The starting design is a nanobody that sits across a largely helical face of an acyl carrier protein from Nocardiopsaceae.

Target sequence: MSQSTADQIDDVRNWILARNPERESLDNSEDLVENRLVDSLSFVEFIFTIEQASGKEIPMDDLNLDDLRTLGSIEKAYFTDSRRS

Starting nanobody: QVQLQESGGGLVQAGGSLRLSCAASGIDLSVFYVAWYRQTPGKQRERIAIIFLSGPIYYVDSVKGRFTISRDDAKNTMYLQMNSLIPEDTAVYYCNLLRFEDLKLKNFWGRGTQVTVSS

Numbering is sequential along each chain. The structures are models, and computation, not experiment, decides whether a mutation helps, harms or preserves binding.

The nanobody's CDR1 and CDR2 cover the target's helical L41, V44, E45 and F48, while framework R47 forms a salt bridge with target E51. CDR3 reaches the target's S40, F43, V44 and L65, and its loop residues M60 and L63. Each design mutates the incumbent, the best nanobody so far, and is compared with it.

What do P56I in CDR2 and F100Y in CDR3 do together?

Prediction: Binding is unchanged, and neither is kept. I56 only grazes target E45, which loses its hydrogen bond from the nanobody's S54. Y100 holds on to target F43 but gives up the contacts phenylalanine made with S40 and L65.

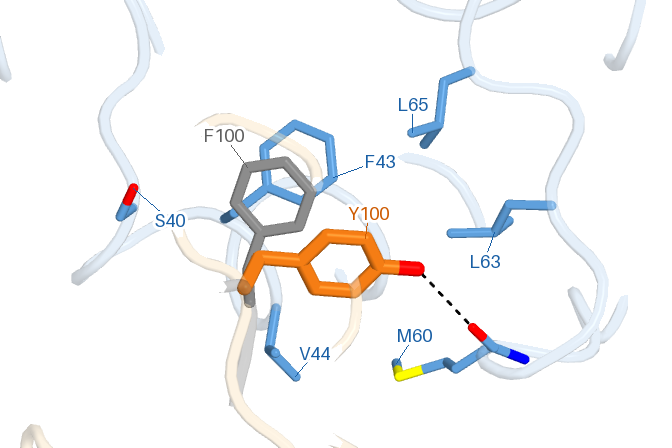
F100Y near target S40, F43 and L65, with the old side chain gray, the new one orange and target residues blue. Only one of the repeated predictions is pictured each time, with dashes for its possible hydrogen bonds; the text follows the consensus of the predictions, so the two can differ.

How does L53V in CDR2 fare?

Prediction: Affinity stays level, so the incumbent stands. Leucine rests against target L41, whereas the shorter valine scarcely reaches it, suggesting that this contact contributes little.

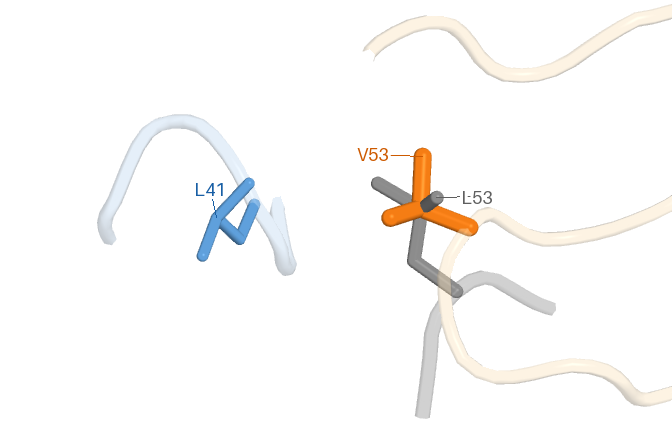
L53V beside target L41.

What about Y33I in CDR1?

Prediction: It makes no real difference and is dropped. Isoleucine still meets target V44 but has no hydroxyl to bond to the L41 backbone. The nanobody's F52 now also touches V44, perhaps compensating.

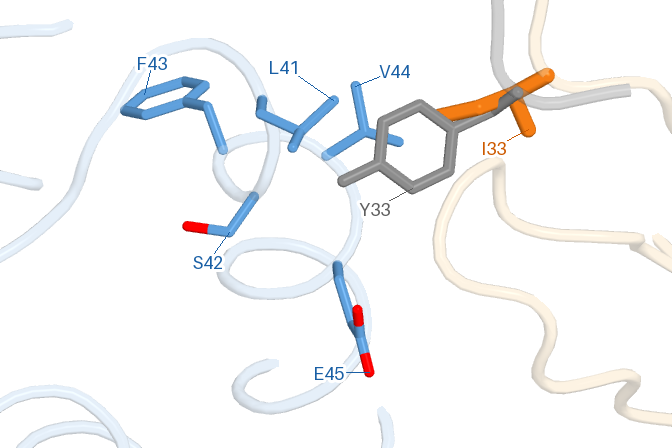
Y33I among target residues L41 to E45.

What follows from S54T in CDR2 with N107Y in CDR3?

Prediction: Binding holds steady, and the pair is set aside. Threonine preserves serine's hydrogen bond to target E45. Where asparagine brushed target M60 and D61, tyrosine lies against both and hydrogen-bonds to their backbone. Why this brings no predicted gain is unclear.

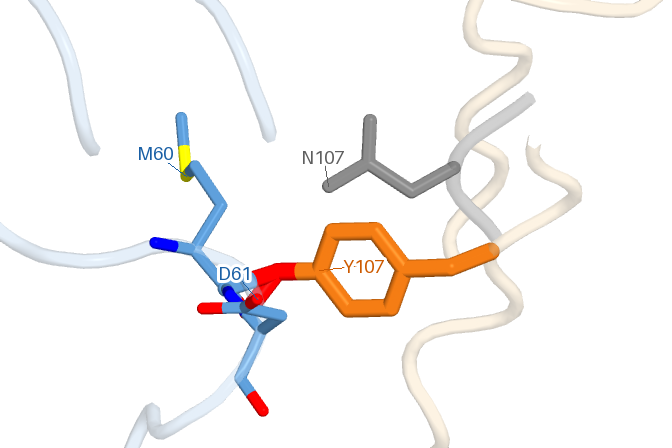
N107Y with target M60 and D61.

How does Y58V in CDR2 combine with F100Y?

Prediction: Affinity is about the same, leaving the incumbent in place. Valine loses the tyrosine's contact with target F48, which the nanobody's F52 still covers. This time Y100 retains target S40, F43 and L65.

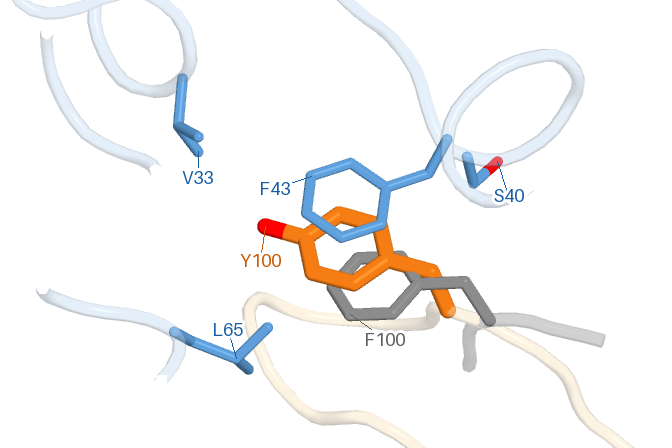
F100Y with target V33, S40, F43 and L65.

What happens with Y33D in CDR1 and K106H in CDR3?

Prediction: The pair is predicted to strengthen binding and joins the incumbent. D33 keeps target V44 but loses the hydrogen bond to the L41 backbone, and the nanobody's F52 picks up V44. Neither residue at 106 steadily touches the target. Y33I changed the contacts similarly without a gain, so they do not explain this result.

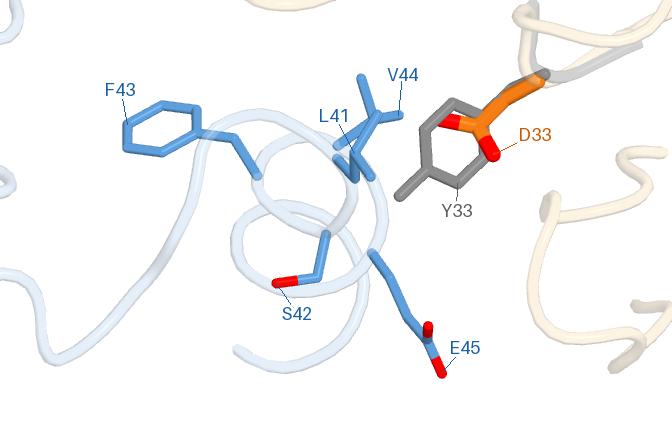
Y33D among target residues L41 to E45.

What is the effect of F52W in CDR2 with F100Y?

Prediction: Predicted affinity decreases, and both are discarded. F52 lay against target V44, E45 and F48, and F100 against F43 and L65, but the mutant cannot be placed reliably. Since Y100 was tolerated earlier, the bulky tryptophan is a suspect, though it is not tested alone.

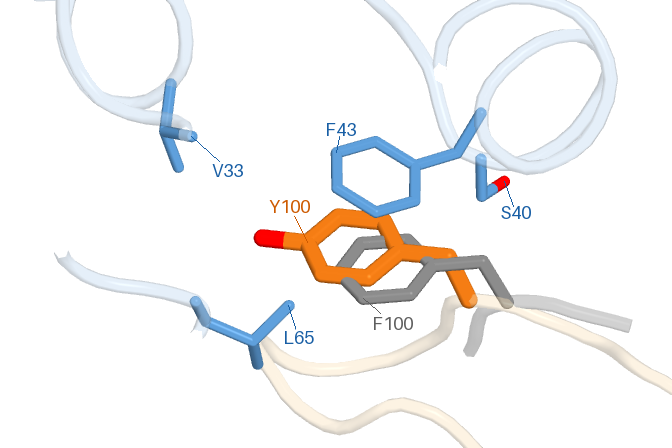
F100Y with target V33, S40, F43 and L65.

Where do I50Y in CDR2 and L98W in CDR3 lead?

Prediction: Binding is essentially unaltered, and neither carries forward. Y50 presses on target V44 and F48, where isoleucine only skimmed V44. Meanwhile W98 trades leucine's contact with V44 for target M60 and D61, and the nanobody's D33 also leaves V44. The packing seems redistributed rather than improved.

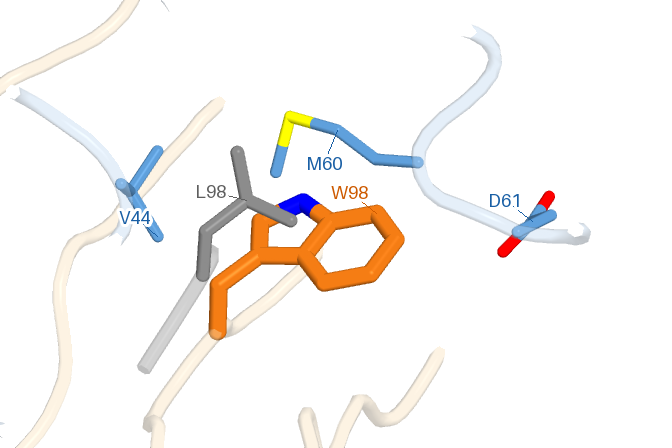
L98W with target V44, M60 and D61.

How do Y58H in CDR2 and L105I in CDR3 perform?

Prediction: They bring a predicted gain and enter the incumbent. Histidine, like tyrosine, rests against target F48, and isoleucine, like leucine, meets the greasy M60 and L63. A subtly better fit is possible, but the unchanged partners reveal neither the cause nor which mutation matters.

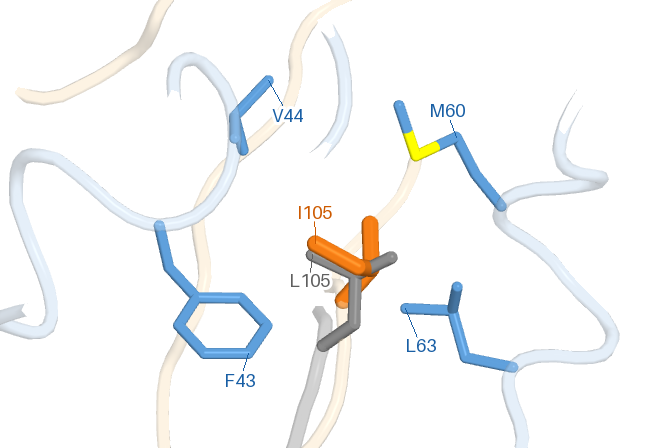
L105I with target F43, V44, M60 and L63.

What comes of I50F and L53Y, both in CDR2?

Prediction: The predicted loss is large, and the incumbent stays. I50 lightly touched target V44 and F48, and L53 grazed L41; with both rings installed, no dependable binding arrangement emerges. Crowding is plausible, although position 50 accepted tyrosine in another combination, so its size alone is an unlikely explanation.

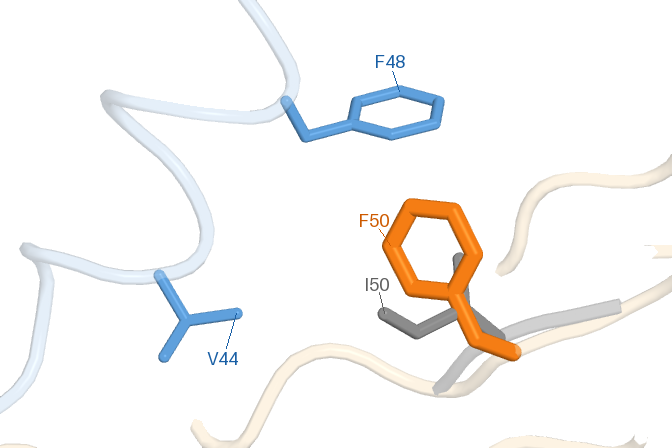
I50F near target V44 and F48, with the variant laid onto the earlier design's pose.

What do F52L in CDR2 and L103Q in CDR3 change?

Prediction: Affinity is comparable, and neither is adopted. L52 keeps target V44 and E45 but loses F48, while position 103 exchanges a faint touch on target L65 for packing against V33. The nanobody shifts, gaining a salt bridge from its R45 to target D61 but losing hydrogen bonds to target E45 and D61. These changes may cancel.

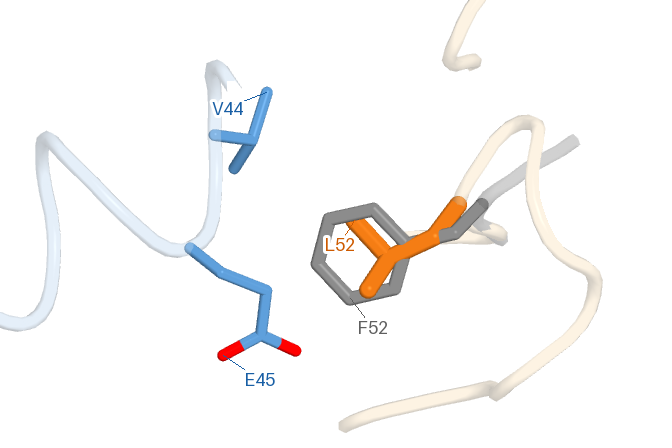
F52L with target V44 and E45, the old binder laid onto the new pose.

What about I105M and N107Y, both in CDR3?

Prediction: There is no appreciable change, so the incumbent remains. The longer methionine adds target V44 to M60 and L63. Tyrosine leans on target D61, replacing the hydrogen bond asparagine makes in the incumbent, which may offset the extra packing.

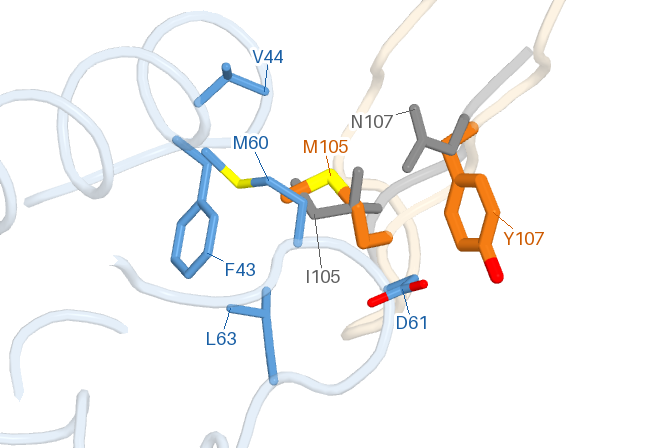
I105M and N107Y with target F43, V44, M60, D61 and L63.

How does R99K in CDR3 turn out?

Prediction: Binding is preserved, and arginine stays. Both side chains are positively charged and only brush target V44, so the interface is much as before.

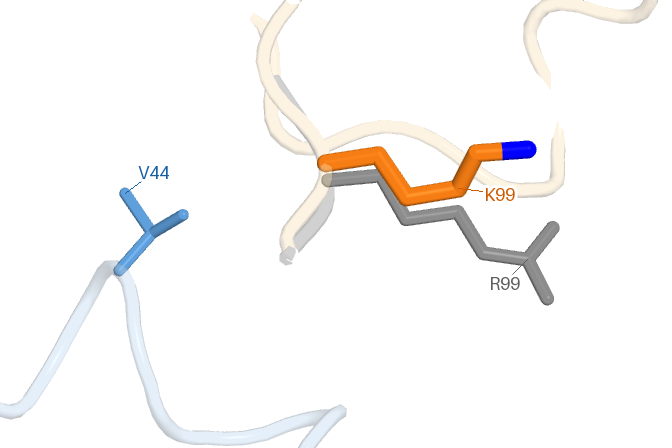
R99K beside target V44.

What does P56S do in CDR2?

Prediction: Predicted affinity increases, and serine is carried forward. Proline hardly met target E45, whereas serine's hydroxyl hydrogen-bonds to it alongside the nanobody's S54. This second donor to the carboxylate probably explains the gain, which isoleucine could not supply. It comes despite the nanobody's N107 losing its bond to target D61.

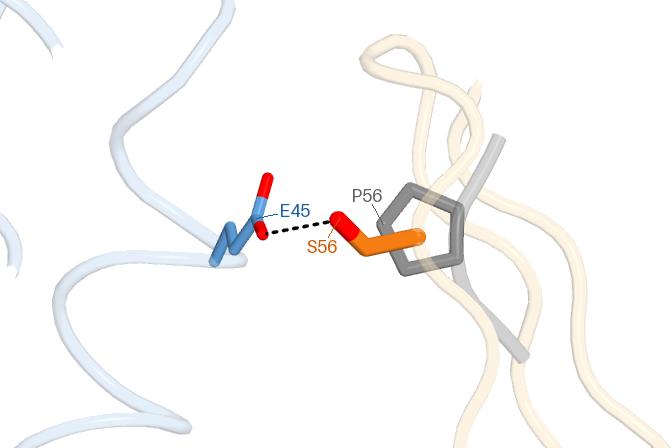
P56S beside target E45.

What results from D33N in CDR1 with S54P in CDR2?

Prediction: The pair is predicted to weaken binding and is left behind. N33 touches target V44 as aspartate did, but P54 cannot donate serine's hydrogen bond to target E45. That bond has vanished before without a penalty, so proline's rigidity or the lost charge at 33 may also matter.

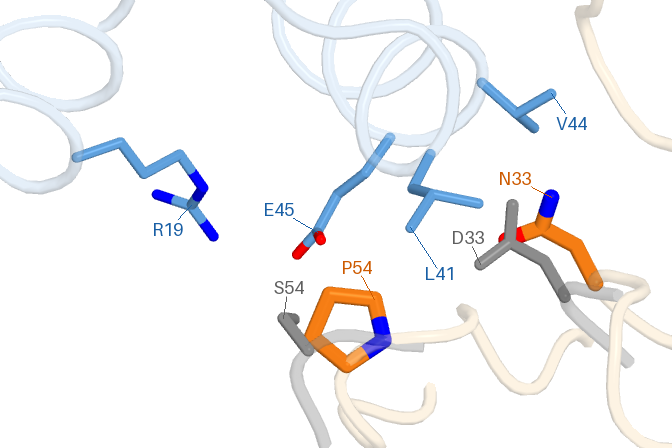
S54P and D33N with target R19, L41, V44 and E45.

How do F100P and I105M, both in CDR3, fare?

Prediction: Predicted affinity decreases sharply, and neither is retained. Position 100 keeps target S40 and F43 but swaps L65 for V44. Position 105 keeps target M60 and gains F43 and V44, but releases L63. Methionine was tolerated earlier, so losing the aromatic ring and constraining the loop with proline is the likelier cause, though unproven.

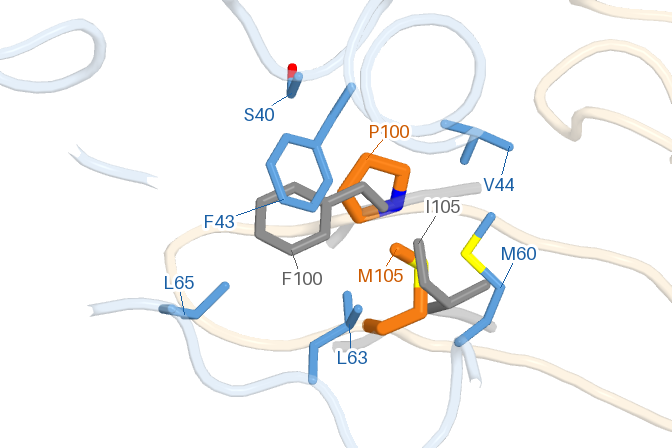
F100P and I105M with target S40, F43, V44, M60, L63 and L65.

What happens when L53V in CDR2 accompanies N107R in CDR3?

Prediction: The result is a predicted gain, and both are kept. Valine again loosens the contact with target L41. Arginine turns asparagine's glancing contact with target D61 into a salt bridge. L53V alone was neutral in the starting design, which points to the charge pairing as the probable source.

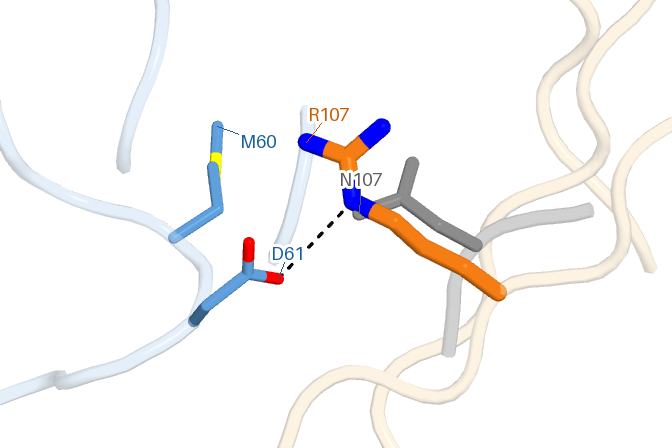
N107R with target M60 and D61.

This design is the best overall, carrying Y33D, L53V, P56S, Y58H, L105I, K106H and N107R. Its predicted binding is far stronger than the start's, though the modelled interface is only moderately certain.

Final nanobody: QVQLQESGGGLVQAGGSLRLSCAASGIDLSVFDVAWYRQTPGKQRERIAIIFVSGSIHYVDSVKGRFTISRDDAKNTMYLQMNSLIPEDTAVYYCNLLRFEDLKIHRFWGRGTQVTVSS

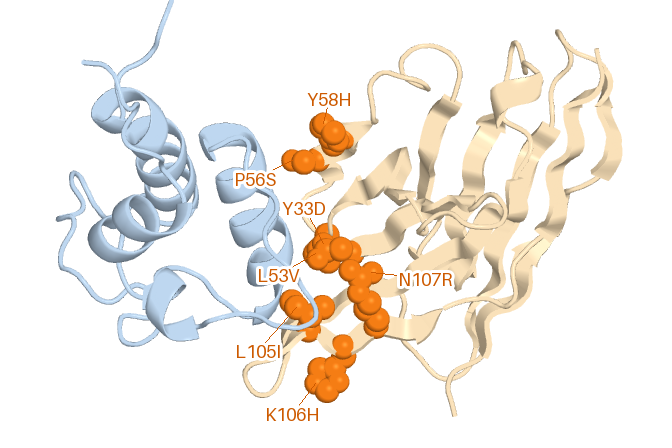
The final complex, with the target pale blue, the nanobody pale orange and side chains that differ from the start as orange spheres.

The predictions favor a hydrophobic core flanked by partners for the target's acidic residues. In the core, the nanobody's F52 covers target V44 and F48, supported by L98 on V44 and H58 on F48. An aromatic ring at 100 suits target F43 and L65, and a medium-sized hydrophobic side chain at 105 suits target M60 and L63.

Around the core, the predictions favor small hydroxyl donors at nanobody positions 54 and 56 for target E45, and arginines at 47 and 107 for target E51 and D61. Position 33 needs no tyrosine, and a small side chain suffices at 53. Extra packing does not reliably raise predicted affinity. Proline at 54 or 100, tryptophan at 52, and rings at both 50 and 53 are best avoided, bearing in mind that each predicted loss came from a pair of mutations.